Researcher: The target is RimP, a ribosome maturation factor from Prosthecochloris aestuarii. Its sequence is: MVEDRLISGIEACVASFSREVSTGKESEIFLVDLAVKAAGRSVKIEVLVDSEQGIVISQCAALSRRIRDMIESDDELQEVYGEVFELMVSSPGLGGPIRHVRQYIRHTGRLLSVRYRDDAGSVHDVTGRLIEVDLAEGHEPFLVLEPVRSGRKKNGSLPPSRLKMMLDRIDKAVVQVEF

The starting minibinder is: SKERKEVRKKLTKEEIKILAKIVERKRKRYSKQELVEYAEKNPEVVLYELVENIEKYYKEKGIKGVKINKKAVMLLFILLLLGDDKFLEEVKNQ

Predicted complex (target, then binder):
């Protein structure tokens, strides 16, 4: 109940902050993940945000101040969290799982490792270059990979040169850093 | 800044240009924040790549026996990542 109020309040802070700072869809800030953990006598609140173009540290700092102000001005939240809480607002780095469909946008052209299910329910692992992301309304959202491990399979068939995947069938996707 | 000048003295002009071009290429694919975080978590991987690009240049020029200052390479790379576009352009065009 109070945790739900905290989550909703954080979501509202992210949305309003995004409206204030965004200059277009690509700069809109969205919530990637939110974790509330007990840490001894205190609570640790971890807020992960991102945008299609990426986020700078000053935006994380400003959003952190807004979320803290919201918690401190809400009597119900103060009653539960008012003693001590730790708040960390950050953006995901490279190499972690992609958790929000809009994160795929800025990884276009990057190498991904993807675990996905086909129509029969079989799980496949593929590494490929992200060629296209389509989040448009009117159809199922999807991505297109160009596999980099293309070549003759053991049974003599070649993998397709491009692989279309529906996002709801992706179990895990991780950016493979090319350094 | 003082750090930029001191580190640049420890590298040749061509080594510095190579590092600047690498930074420019990486910044087209990854953000500054992503690159700095990656370099902090994977310093050996990053240094190996940087040194290999410099060694490739020397091999192509037929230059042998050059000792590469690895500390200066890594430090300048980080300074270029953290620096603004003016610094990167200055270094590229020196």
């Amino acid at each position: 109940m109070v945790e739900d109020r905290l989550i909703s309040g954080i979501e509202a802070c992210v949305a309003s902050f995004s409206r204030e700072v965004s200059t277009g869809k690509e700069s809109e800030i969205f919530l990637v993940d939110l974790a509330v953990k007990a840490a001894g006598r205190s609570v640790k609140i971890e807020v992960l945000v991102d945008s299609e173009q990426g986020i700078v540290i000053s935006q994380c700092a400003a959003l952190s101040r807004r979320i803290r102000d919201m918690i401190e001005s809400d009597d119900e939240l103060q009653e539960v969290y008012g003693e001590v809480f730790e708040l960390m607002v950050s953006s995901p780095g490279l190499g972690g799982p992609i958790r929000h469909v809009r994160q795929y946008i800025r990884h276009t052209g990057r190498l991904l490792s993807v675990r996905y299910r086909d129509d029969a329910g079989s799980v496949h692992d593929v590494t490929g270059r992200l060629i296209e992301v389509d989040l448009a309304e009117g159809h199922e959202p999807f991505l297109v990979l160009e596999p980099v491990r293309s070549g003759r399979k053991k049974n003599g068939s070649l993998p397709p040169s491009r692989l279309k995947m529906m996002l709801d069938r992706i179990d895990k996707a991780v950016v493979q850093v090319e350094f | 800044s003082k750090e930029r000048k001191e580190v640049r003295k420890k590298l040749t002009k061509e080594e510095i240009k190579i590092l600047a071009k690498i930074v420019e290429r990486k910044r087209k694919r990854y953000s500054k924040q992503e690159l700095v975080e990656y370099a902090e978590k994977n310093p050996e991987v990053v240094l190996y790549e940087l040194v290999e690009n410099i060694e490739k240049y020397y091999k192509e020029k037929g230059i042998k026996g050059v000792k590469i200052n690895k500390k200066a390479v890594m430090l300048l790379f980080i300074l270029l990542l953290l620096g603004d576009d003016k610094f990167l352009e200055e270094v590229k065009n020196q």

Where does it sit?

Modeller: All structures and binding changes here come from computation, not measurement. The target's site includes hydrophobic I57, L94, V177 and F179, and charged R106, R110, R129 and E178. Each mutant is compared with the baseline, the best design so far.

Researcher: Binder Q33 rests against target I57, while V46, E49 and F77 surround target F179. Is Q33M+V46N+E49M+F77W predicted to bind more strongly or more weakly than the baseline?

Modeller: More weakly. No reliable pose emerges. The pocket around F179 may be disturbed, but no single replacement can be blamed.

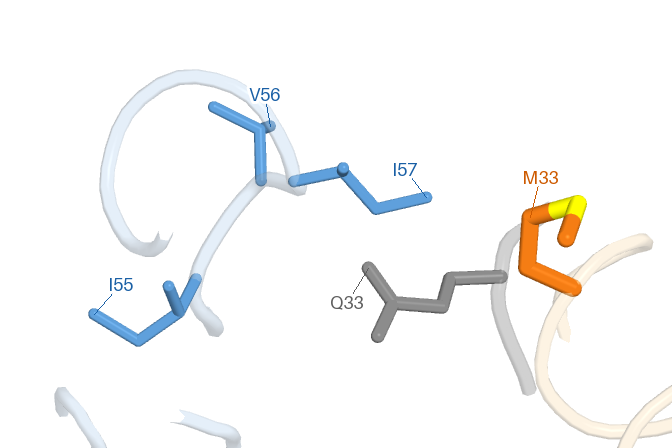
Q33M beside target I55, V56 and I57, with the old side chain gray, the new one orange and target residues blue. Only one of the repeated predictions is pictured each time, with dashes for its possible hydrogen bonds; a bond that most other predictions lack is treated as absent in the text.

Researcher: Binder R29 salt-bridges target E178, hydrogen-bonds to G109's backbone and lies near like-charged R129, while its own backbone bonds to target R110. Does R29A tend to improve or spoil predicted binding?

Modeller: It seems to do neither, so the baseline stays. Alanine keeps only the backbone bond to R110, and binder L35 leaves target F179. Perhaps relief from charge repulsion offsets the lost attractions.

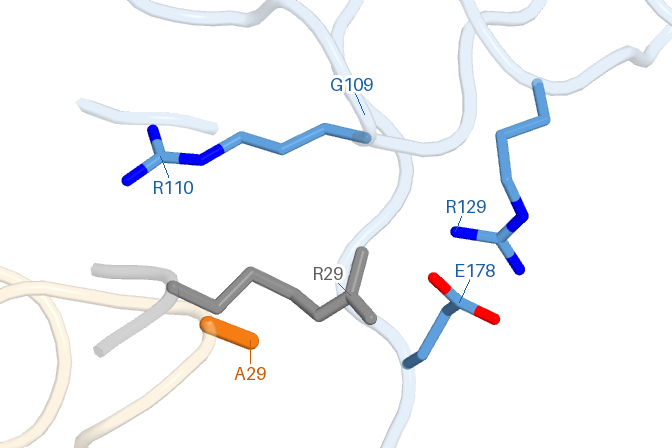
R29A beside target G109, R110, R129 and E178.

Researcher: Binder E37 grazes target G93 and L94, and F77 meets target F179. Would I regret ordering E37N+F77N?

Modeller: Not really; predicted binding is about unchanged, and the baseline stays. Neither asparagine holds a steady contact. Binder L35 and Y38 leave F179, and K26 loses its bond to target E178. Possibly compensating, binder I22 and R25 reach F179, and Y30 bonds to target Q176's backbone.

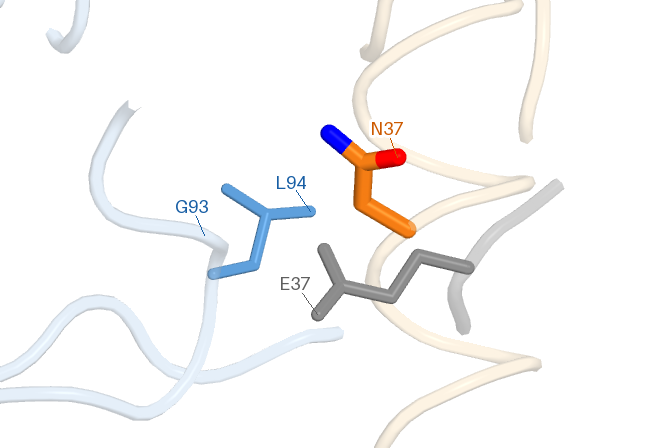
E37N beside target G93 and L94.

Researcher: Binder E34 touches target L94 and salt-bridges R106 and R110, while binder E49 touches target F179. Is E34N+E49Y a stronger or weaker binder?

Modeller: Far weaker in the prediction, with no dependable placement. Neutral asparagine cannot keep those salt bridges, a plausible cause, though the bulky tyrosine may contribute.

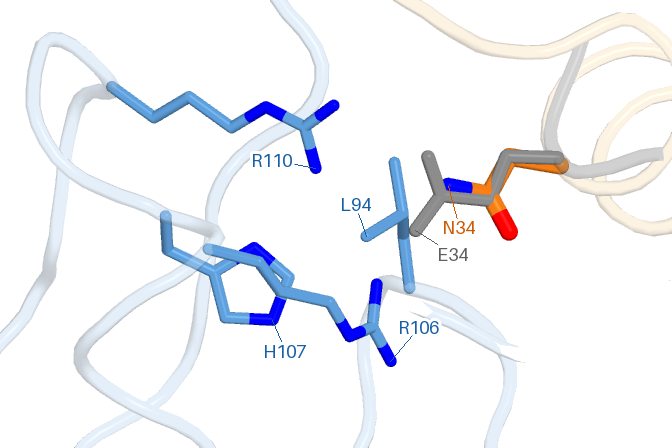
E34N beside target L94, R106, H107 and R110.

Researcher: Tell me whether F77T alone, removing a binder ring that contacts target F179, improves or spoils binding.

Modeller: It is predicted to spoil it badly, leaving the pose uncertain. Losing the ring cannot be the whole reason, since the mutant containing F77N holds level. Threonine's branching near the backbone may suit this helix poorly.

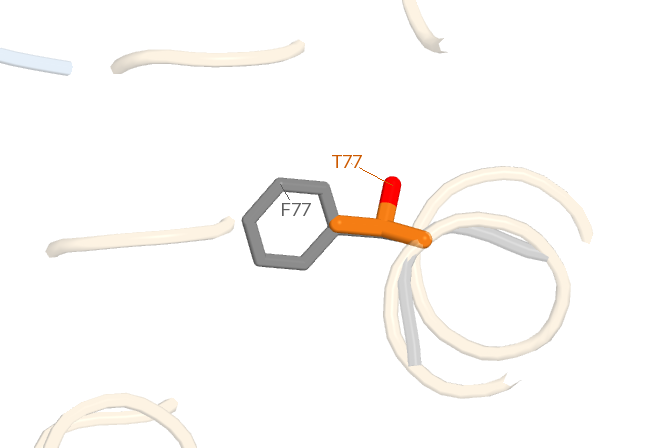
F77T, with the old binder overlaid on the new pose and no target residue close enough to draw.

Researcher: Would I regret R29Y, replacing the binder arginine that pairs with target E178?

Modeller: Probably; predicted binding gets worse. There is no trustworthy pose to inspect. Since alanine is tolerated, I suspect an awkward fit for the ring more than the missing salt bridge.

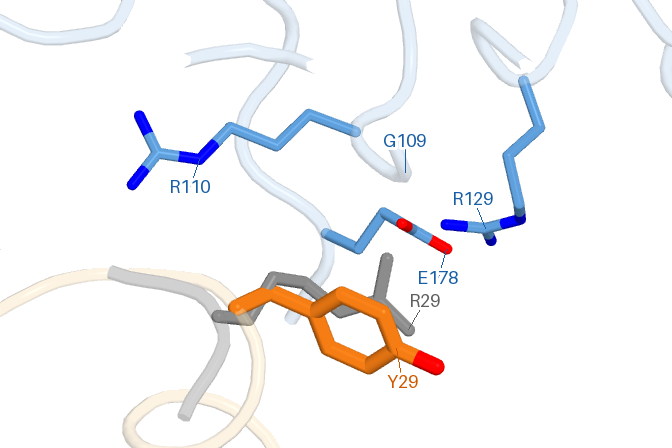
R29Y beside target G109, R110, R129 and E178.

Researcher: R29K puts lysine in place of that arginine's contacts with target G109 and E178. Stronger or weaker than the baseline?

Modeller: Far weaker, as modelled, and without a settled pose. Lysine may retain the repulsion from target R129 while missing arginine's hydrogen-bond geometry.

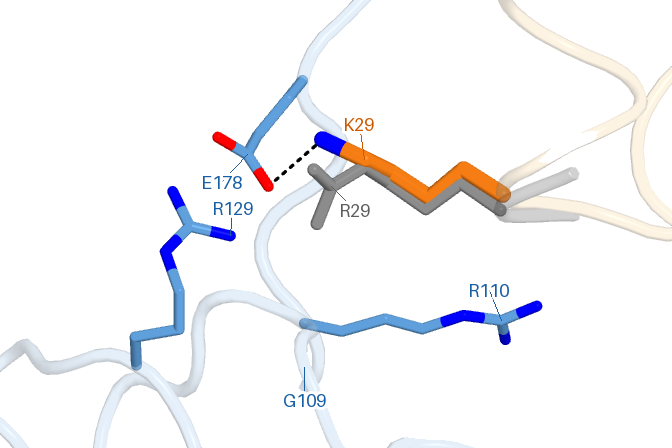
R29K beside target G109, R110, R129 and E178.

Researcher: Does R29H, at the same contact with target G109 and E178, tend to help or harm binding?

Modeller: It tends to harm predicted binding, and the new contacts are uncertain. Like tyrosine, histidine may be hard to accommodate where a small alanine fits.

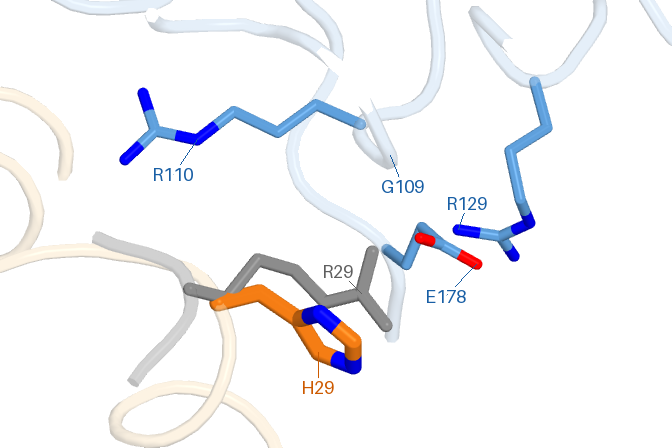
R29H beside target G109, R110, R129 and E178.

Researcher: Binder E37 only brushes target G93 and L94. Is E37K an order I'd regret?

Modeller: Probably; computed binding gets much worse, with no convincing pose. Such light contacts don't explain it. The mutant containing neutral E37N holds level, so the trouble may be added positive charge approaching an arginine-rich site.

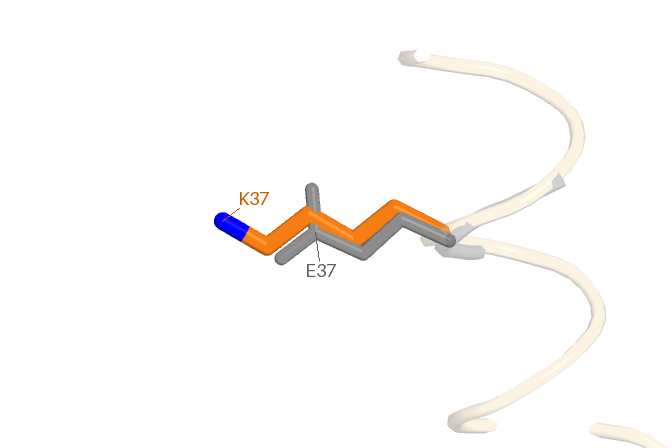
E37K, with the old binder overlaid on the new pose and no target residue close enough to draw.

Researcher: Binder S31 skims target R110, and F77 lies against target F179. Does S31D+F77L come out stronger or weaker?

Modeller: Weaker, by prediction. Its placement is unresolved. Leucine might fit differently against F179, or aspartate might disturb the binder's loop; this pair cannot separate them.

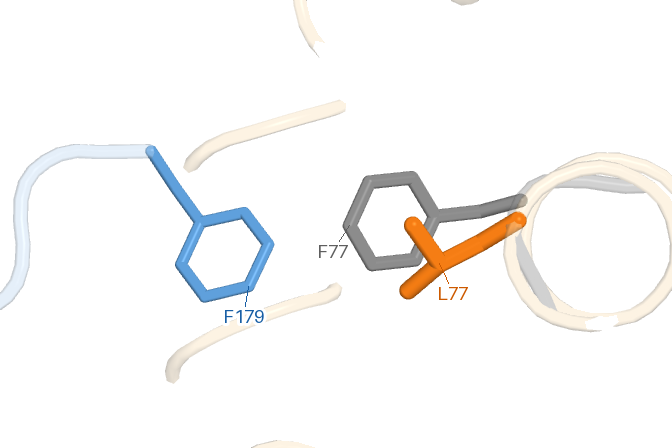
F77L near target F179, with the old binder overlaid on the new pose.

Researcher: Binder R8, in the first helix, has no steady target contact, and Q33 touches target I57. Does R8L+Q33L improve or spoil binding?

Modeller: It improves predicted binding and becomes the baseline. L8 makes no steady contact either, L33 rests on I57, and binder K26 loses its bond to target E178's backbone. Leucine plausibly suits hydrophobic I57, but an indirect effect of L8 is also possible.

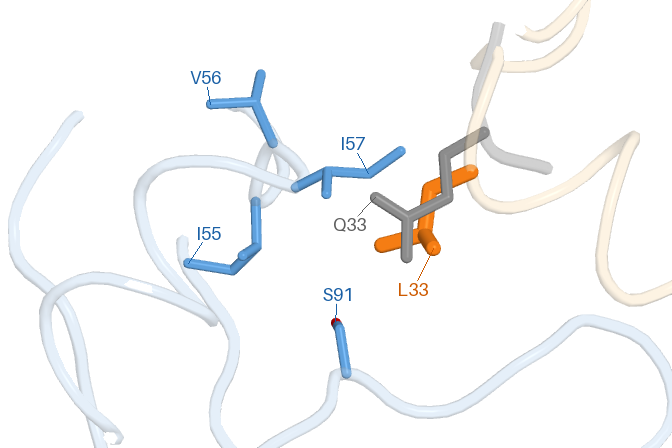
Q33L beside target I55, V56, I57 and S91.

Researcher: In this baseline, binder K26 lies against target F179 and hydrogen-bonds to its backbone. Would I regret ordering K26L?

Modeller: No, predicted binding improves greatly, making this the baseline. L26 still contacts F179, and binder R25 takes over the backbone bond. Binder Y38 gains contact with target L94 and G95, while binder L35 and F77 leave F179. Removing the long, charged lysine may let its neighbours settle more favourably.

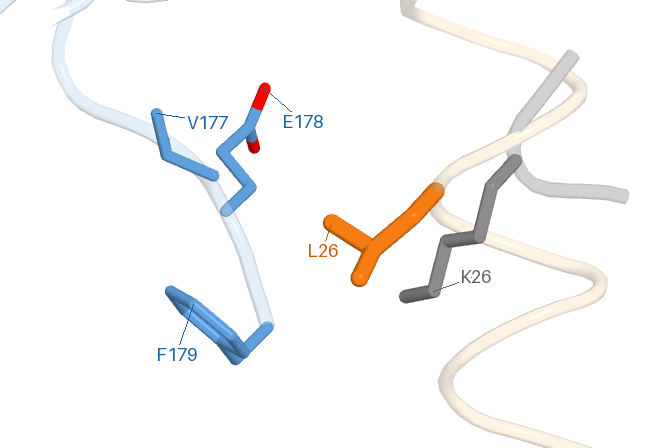
K26L beside target V177, E178 and F179.

Researcher: Binder K2 has no steady contact, L26 and E49 touch target F179, and L33 now only grazes target I55 and I57. Is K2S+L26S+L33Q+E49K stronger or weaker than the baseline?

Modeller: Slightly stronger in the prediction, so it is carried forward. S2 has no steady contact, and S26 just brushes target E178 and F179. The restored Q33 meets I57 and hydrogen-bonds to I55's backbone. K49 lies against F179, which regains binder F77 and loses binder L50. No replacement earns the credit alone, but leucine appears dispensable at both 26 and 33.

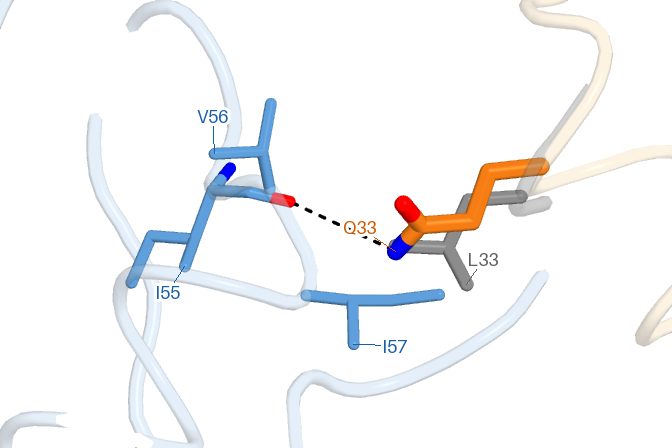
L33Q beside target I55, V56 and I57.

Researcher: Binder Y30 contacts target L94, R110 and V177 and bonds to E178's backbone. Binder E34 touches target L94 and pairs with R106 and R110. Binder Y38 covers target L94, G95, V177 and F179, while binder N42 has no steady contact. Does Y30A+E34D+Y38W+N42V tend to improve or spoil binding?

Modeller: It spoils predicted binding severely, so the baseline stays. No credible pose remains. Alanine removes a ring, aspartate shortens the acid's reach, and tryptophan adds bulk. Any of these could matter, as could valine in the loop.

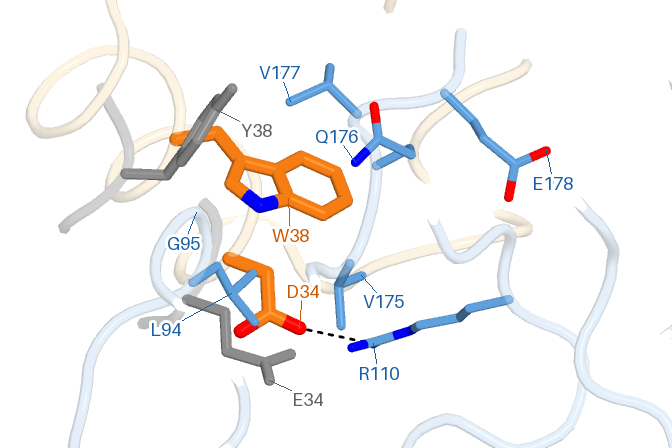
Y38W and E34D amid target L94, G95, R110, V177 and E178.

Researcher: Which design is best overall?

Modeller: The one carrying K2S+R8L+K26S+E49K relative to the start. It is predicted to bind far better than the starting design, with a confidently modelled interface: SSERKEVLKKLTKEEIKILAKIVERSRKRYSKQELVEYAEKNPEVVLYKLVENIEKYYKEKGIKGVKINKKAVMLLFILLLLGDDKFLEEVKNQ

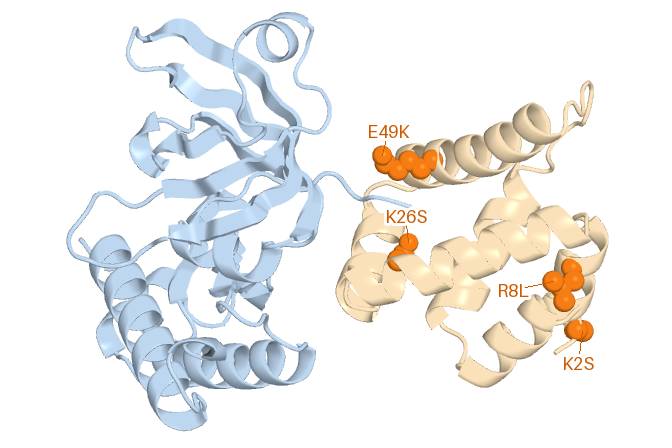
The whole final complex, with the target pale blue, the binder pale orange and side chains that differ from the start as orange spheres.

Researcher: What does this target want from a binder?

Modeller: The predictions favour enclosing target F179 with hydrophobic groups and long side chains, here binder I22, R25, Y38, V46, K49 and F77, with R25 also bonding to its backbone. They favour binder tyrosines at 30 and 38 over target L94 and V177, and glutamate at 34 facing target R106 and R110, although those positions change only in combinations.

At binder 26, leucine is much preferred to lysine, and serine works alongside other replacements. Binder 33 can meet target I57 with glutamine or leucine. At binder 29, the predictions favour arginine or alanine over lysine, histidine or tyrosine. They also argue against lysine at 37 and threonine at 77.